Client: A phenylalanine on a helix sits at the heart of the site I am asking about, on a MaoC-like domain-containing protein. The binder is a nanobody.

The target sequence is: MIEQKVLFREEQIAAYARASGDMNPIHLDAKFAQSVGLPGLIAHGMLQMSMAAIVAAKAAGGAKRLRKLSVRFAGMVEPGDTVTFTADEVAEGKLQIKAVNQHGDVIIGKGAAEFVTGRGA

The starting nanobody is: EVQLVESGGGLVQPGGSLTLSCAASGFISRTDYLAWYRQAPGKKRELVAAINYVGVTYYMDSVKGRFTISRDNAKNSVYLQMNSLRAEDTAVYYCARIAVSPAPSYSWGQGTLVTVSS

Structure prediction before any mutation:
Amino acid sequence: MIEQKVLFREEQIAAYARASGDMNPIHLDAKFAQSVGLPGLIAHGMLQMSMAAIVAAKAAGGAKRLRKLSVRFAGMVEPGDTVTFTADEVAEGKLQIKAVNQHGDVIIGKGAAEFVTGRGA
Amino acid sequence: EVQLVESGGGLVQPGGSLTLSCAASGFISRTDYLAWYRQAPGKKRELVAAINYVGVTYYMDSVKGRFTISRDNAKNSVYLQMNSLRAEDTAVYYCARIAVSPAPSYSWGQGTLVTVSS
């Protein structure tokens, strides 16, 4: 099992918006985000996906070995949250990916990755 | 399933005005919001303006004061009034519906071309 903790800061979210071009106001403007029923601004799903990819790549023994990564988000990430991403090998070449925040809230409940096995016996 | 159809694009001189319209069909929840995006040739698609069900708006700085987003909930339509148009506003304009829950997701229209040229 490979584990990685990530603190999501507002400036990191804003930097990702500029780099990716995803300027959706729910990631940048807390007042607009609240007006559509969110508690405040939230991190991009793709930023979270990139963190899931990092932990999956570590568990696979390298990013080049990953063939598939899929996640289903069960919760939202706000600035100030610390999210623990885990990758656990549940069968040969198959990873289970999970993420929970500092309060135990499930962020990724159903995540999966596949990788090329090449390890000897 | 949401379908979005844009209209109102065309050729206009710098300093001119255009109004874009977008008719939405299908279910749009009160927590969903509508937006206009644009994509210039060779550029990434970028947000222009957004409006929620009760009329709260958000504008990118490049269009603030020149563009106005509005919506008519009875007609399930969103509009973009574009004034003081510039050459850099030339783009294909896309209507979008953004569902917020359970996770952010987008529905897109086919786009309408706006050309600002002397």

How do they meet?

Consultant: All the structures and binding effects here are computed predictions, not laboratory measurements. Numbering runs sequentially along each chain, with no antibody scheme. Your phenylalanine is target F32, and binder Y33, A50 and Y58 gather around it. Binder Y33 and Y106 hydrogen-bond to target N24, and binder N52 to target S35. Each candidate is compared with the template, meaning the best design so far.

Client: With T to M at position 31, does the nanobody bind less or more avidly than the starting template?

Consultant: Less avidly, by prediction. Binder T31, in CDR1, only grazes target V36, and with methionine there is no reliable placement of the nanobody. So light a contact does not explain the loss.

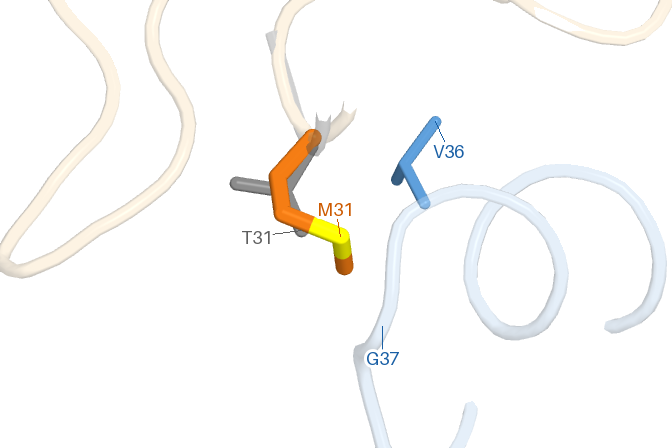
T to M at position 31 near target V36 and G37, with the old side chain gray, the new one orange and target residues blue. Here and below, any dashes link polar atoms that lie close in one sampled model; the text counts only contacts that most of the models share.

Client: Do Y to R at position 33 and V to A at position 56 make it less effective at binding?

Consultant: Yes, it is predicted to be far less effective. Besides bonding to target N24, binder Y33 lies against target P25, I26, F32 and V36, while binder V56, in CDR2, rests on target S35. The candidate finds no dependable binding position. A charged arginine probably suits that greasy patch poorly, though the smaller alanine may share the blame.

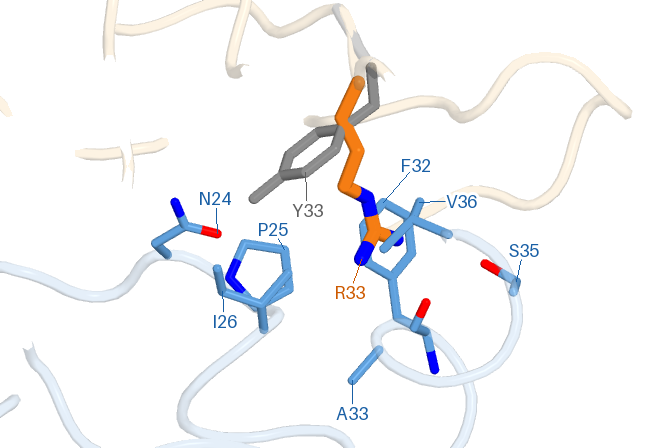
Y to R at position 33, overlaid on the template's pose near target N24, P25, I26, F32 and V36.

Client: After Y to M at position 106, does it attach better than before?

Consultant: No, it is expected to attach far less well. Binder Y106, in CDR3, hydrogen-bonds to target N24. Methionine has neither the ring nor the hydroxyl, and how this candidate would dock is uncertain. The starting design remains the template.

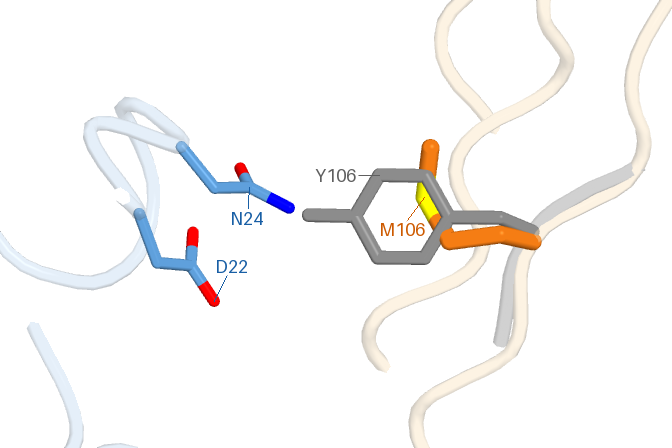
Y to M at position 106, overlaid on the template's pose beside target D22 and N24.

Client: Take Y to I at position 33 with Y to F at position 58. Does that candidate bind less or more avidly?

Consultant: More avidly in the prediction, so it becomes the template. Binder I33 keeps target F32 and V36 but gives up P25, I26 and the bond to N24. Binder F58 covers target P25, D29 and F32, as the tyrosine does. Elsewhere, binder L47 gains target M23, and binder A50 gains target P25. The trimmer, less polar side chains may let the surfaces settle closer, but neither substitution can be credited alone.

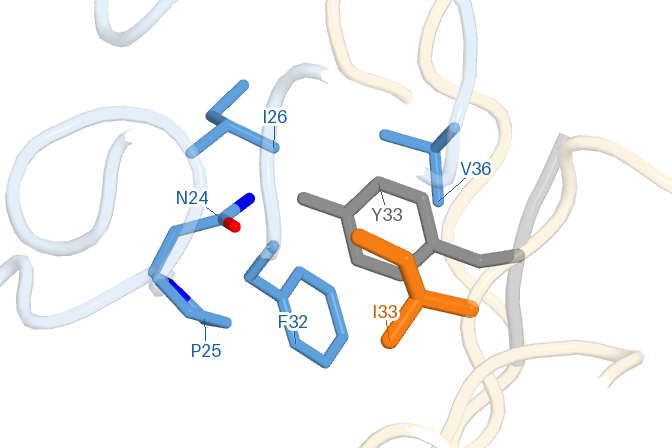
Y to I at position 33 among target N24, P25, I26, F32 and V36.

Client: Do S to L at position 101 and A to F at position 103 make this template less effective?

Consultant: No, predicted binding is about equal, and neither is kept. The original CDR3 residues make no lasting contact with the target. Binder L101 brushes target V36, G37, L38 and M76, and binder F103 lies along target F73 to M76, while binder A50 loses target F32. A wider footprint is not necessarily a better one.

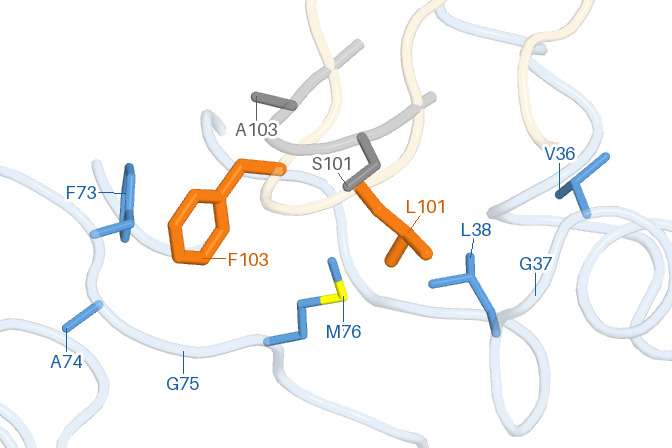
S to L at position 101 and A to F at position 103, with target V36 to L38 and F73 to M76.

Client: Does it attach better after F to N at position 58?

Consultant: No, it is modelled as attaching less well. In CDR2, binder N58 still meets target P25 and F32, and it hydrogen-bonds to D29 where the ring simply packs. In the binder's framework, L47 gains target P25, but M60 loses target M23. The new bond apparently does not make up for the missing aromatic surface.

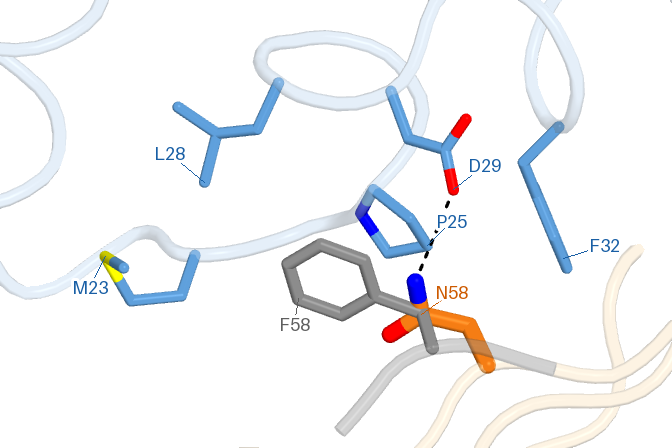
F to N at position 58, with target M23, P25, L28, D29 and F32.

Client: And with Y to F at position 106, does it bind less or more avidly?

Consultant: Far less avidly, as computed. Phenylalanine keeps the ring but lacks the hydroxyl for bonding to target N24, and no convincing complex emerges. Since methionine also fares badly here, that hydrogen bond looks like an anchor.

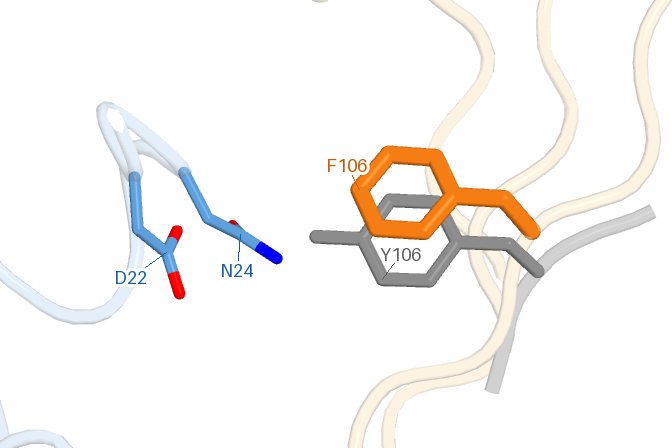
Y to F at position 106 beside target D22 and N24.

Client: Does F to Q at position 58 render the binder less effective?

Consultant: Yes, far less effective in the prediction. Like asparagine, glutamine touches target P25 and F32 and bonds to D29, and binder M60 again loses target M23. Both amides seem poor replacements for a flat ring against proline and phenylalanine. The contacts leave it unclear why glutamine costs more.

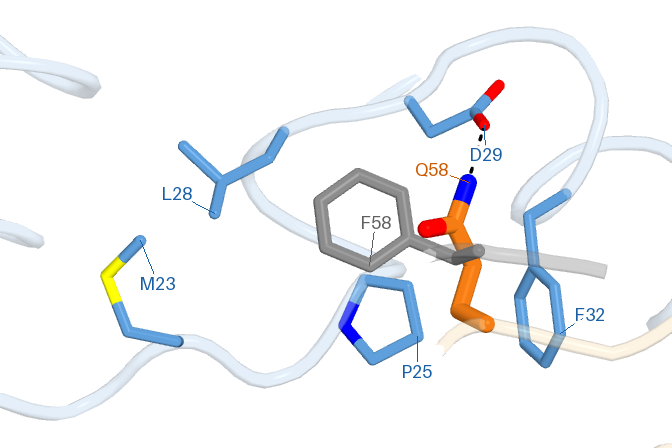
F to Q at position 58, with target M23, P25, L28, D29 and F32.

Client: After I to F at position 51, is attachment better than before?

Consultant: No, predicted attachment is far worse. Binder I51, in CDR2, hardly reaches target F32, yet the candidate cannot be placed with any certainty. The larger ring might disturb the loop that presents its neighbours to the target, but the contacts do not show that.

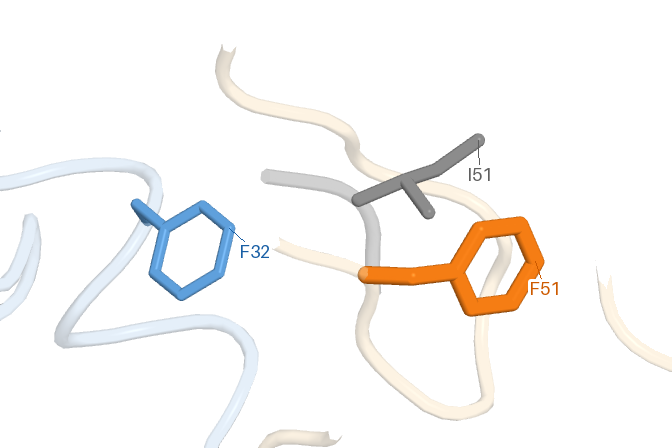
I to F at position 51 near target F32.

Client: Does the candidate with P to I at position 104 bind less or more avidly?

Consultant: More avidly, by prediction, and the substitution joins the template. Binder P104, in CDR3, only skims target N24 and I26, whereas I104 sits against target I26. A branched hydrocarbon plausibly fits that nonpolar side chain better. The gain comes even though binder A50 loses target F32 and binder V100 loses target L38.

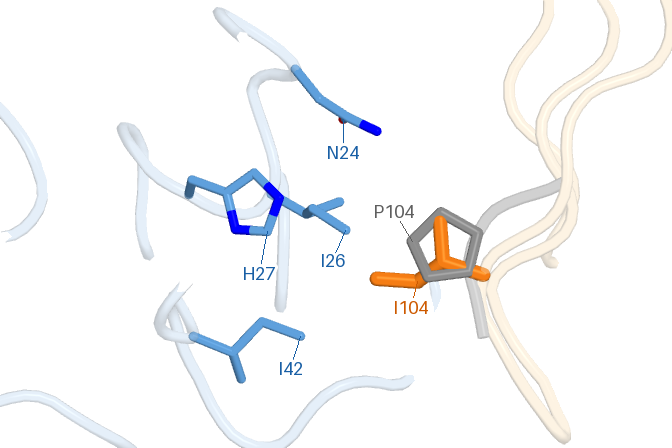
P to I at position 104, with target N24, I26, H27 and I42.

Client: Does S to R at position 101 make binding less effective?

Consultant: No, it is expected to be about equally effective. Serine has no steady partner, while arginine hydrogen-bonds to the backbone of target G37. A bond at the rim may barely repay the cost of displacing water and restraining a long side chain. The template keeps serine.

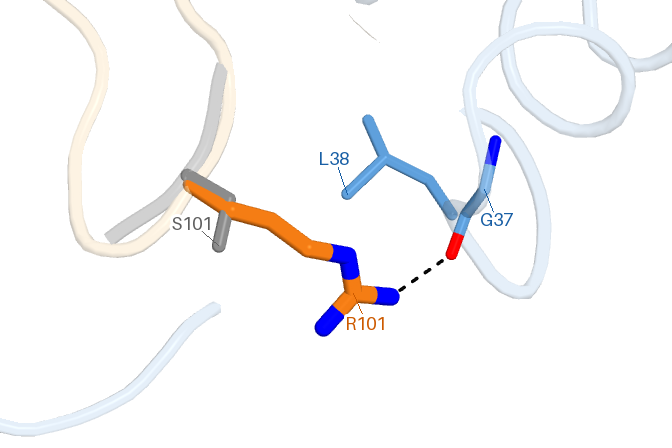
S to R at position 101 near target G37 and L38.

Client: Does the nanobody attach better after V to M at position 100?

Consultant: No, far less well in the model. Binder V100, in CDR3, touches target I26 and V36, and methionine trades V36 for L38. Binder T31 also loses target V36, and binder V56 loses target F32. In return, binder A50 regains F32, and binder K44 and N52 bond to the target backbone at A19 and S35 respectively. Such scattered changes suggest that the longer side chain shifts the whole fit unfavorably.

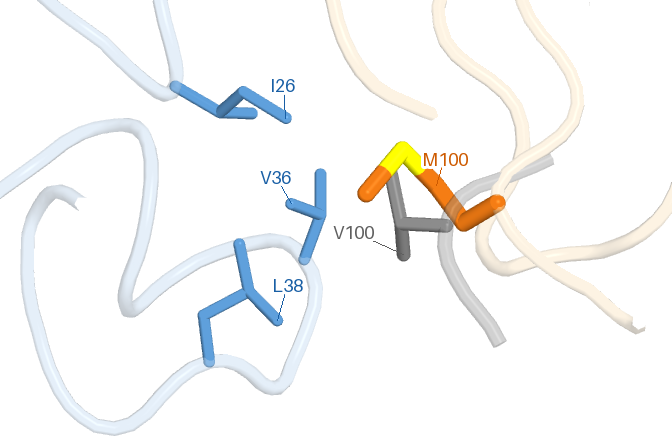
V to M at position 100 among target I26, V36 and L38.

Client: With T to K at position 31, does it bind less or more avidly?

Consultant: About equally avidly, as predicted, so threonine stays. In this template binder T31 leans on target V36, and lysine does likewise, perhaps using its hydrocarbon stem while its charge stays in water.

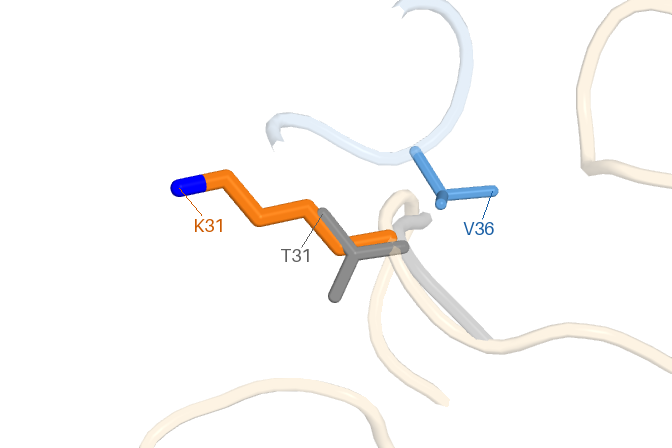
T to K at position 31 beside target V36.

Client: Does N to S at position 52 leave the binder less effective?

Consultant: No, it is predicted to be more effective, and this becomes the template. Binder S52, in CDR2, keeps the hydrogen bond to target S35 and also nestles against F32. Binder A50 recovers target F32, binder V56 reaches target S35, and binder V100 recovers target L38, although binder I33 loses target V36. The shorter side chain probably makes the same bond while letting the loop approach the helix.

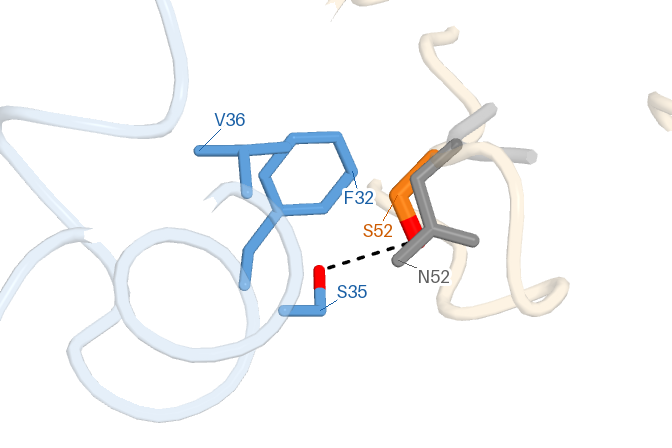
N to S at position 52, with target F32, S35 and V36.

Client: After V to W at position 56, does it attach better?

Consultant: No, computed attachment is about as before, and valine stays. Both side chains lie against target K31, F32 and S35. There seems to be room for a large ring here, but it finds no new partner.

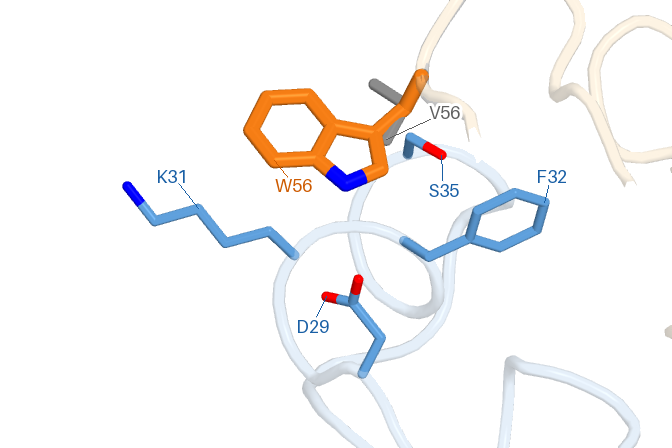
V to W at position 56, with target D29, K31, F32 and S35.

Client: What about S to E at position 52 with Y to R at position 106: less or more avid?

Consultant: Far less avid, by prediction, and the nanobody docks differently. Binder E52 bonds to the backbone of target G45 instead of meeting F32 and S35. Binder R106 rests on target V36, without the tyrosine's bond to N24. Both substitutions put a charge where a neutral hydroxyl serves, and their effects cannot be separated.

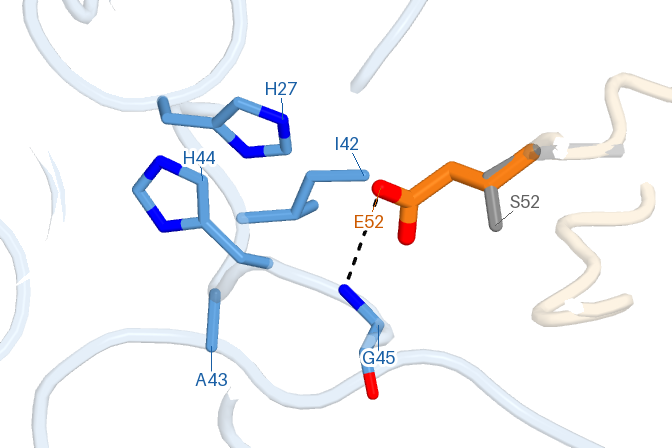
S to E at position 52, with the template overlaid on the candidate's pose near target H27 and I42 to G45.

Client: Does T to F at position 31 make it less effective?

Consultant: No, about equally effective in the model, so the template is unchanged. The ring keeps the contact with target V36 and adds G37. With lysine and phenylalanine both tolerated, size alone cannot explain the methionine result, which also belongs to a different template.

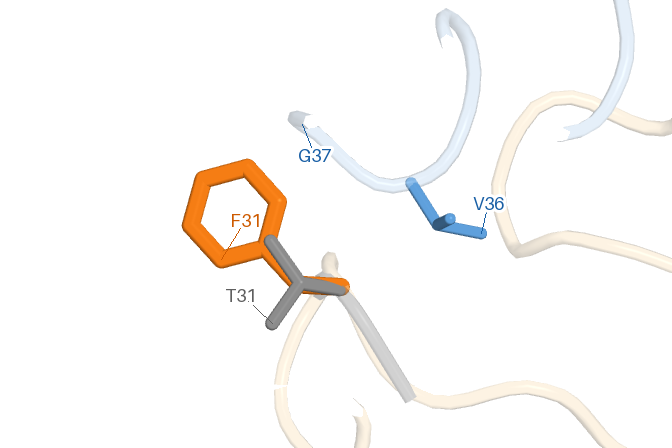
T to F at position 31 near target V36 and G37.

Client: Is attachment better after S to Y at position 52?

Consultant: No, it is expected to be far worse. Binder S52 fits against target F32 and bonds to S35, whereas tyrosine yields no trustworthy docking. It has a hydroxyl too, but on a much longer frame. With serine also ahead of asparagine, space here appears tight.

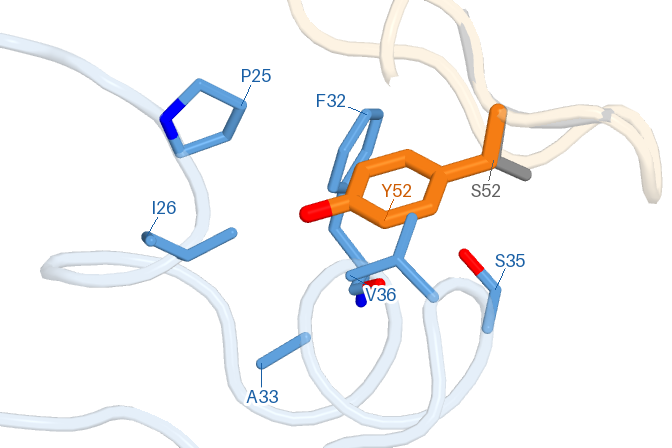
S to Y at position 52, overlaid on the template's pose near target F32, S35 and V36.

Client: With F to H at position 58 and S to Y at position 101, does it bind less or more avidly?

Consultant: Far less avidly, as computed. Binder F58 spreads over target P25, L28, D29 and F32, while binder S101 has no regular contact. The candidate has no well-defined position on the target. Other polar replacements at position 58 also lose, and position 101 tolerates other changes, so histidine is the likelier cause, though this pair does not isolate it.

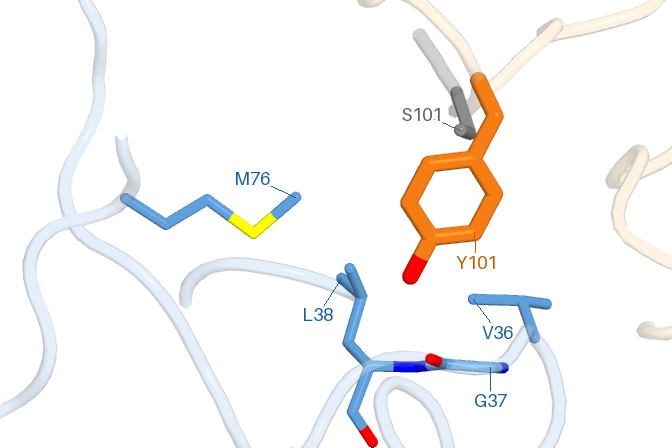
S to Y at position 101, overlaid on the template's pose near target V36, G37, L38 and M76.

Client: Which design comes out best overall?

Consultant: The one carrying Y to I at position 33, N to S at position 52, Y to F at position 58 and P to I at position 104. It is predicted to bind far better than the start, and its interface is modelled with confidence.

Its sequence is: EVQLVESGGGLVQPGGSLTLSCAASGFISRTDILAWYRQAPGKKRELVAAISYVGVTFYMDSVKGRFTISRDNAKNSVYLQMNSLRAEDTAVYYCARIAVSPAISYSWGQGTLVTVSS

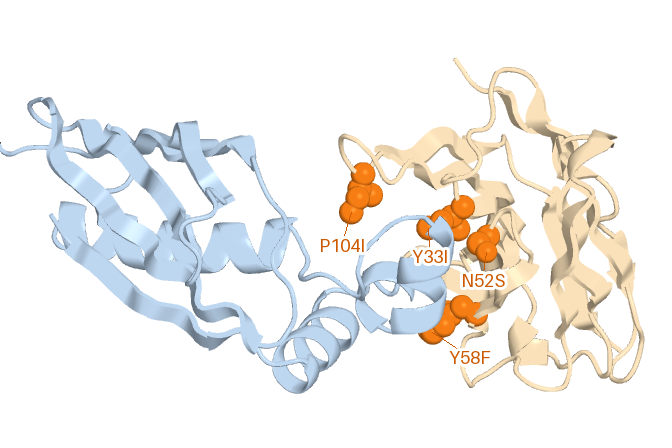
The whole final complex, with the target pale blue, the binder pale orange and the side chains that differ from the start as orange spheres.

Client: What does this target want from a binder?

Consultant: The predictions favor a close, largely nonpolar fit around target F32, supplied by binder I33, A50, V56 and F58, with a hydrophobic ring at position 58. Binder I104 covers target I26, compact binder V100 meets target V36 and L38, and the binder's framework residues L47 and M60 cover target M23. For hydrogen bonds, they favor a small serine at position 52, facing target S35, and tyrosine at position 106, facing target N24.

They argue against removing that tyrosine's hydroxyl, putting polar side chains at position 58, or adding bulk at positions 51, 52 and 100. Charges at positions 33, 52 and 106 also look unfavorable, though only in paired substitutions. Positions 56, 101 and 103, and usually 31, accept some larger residues, but extra contacts there bring no predicted gain.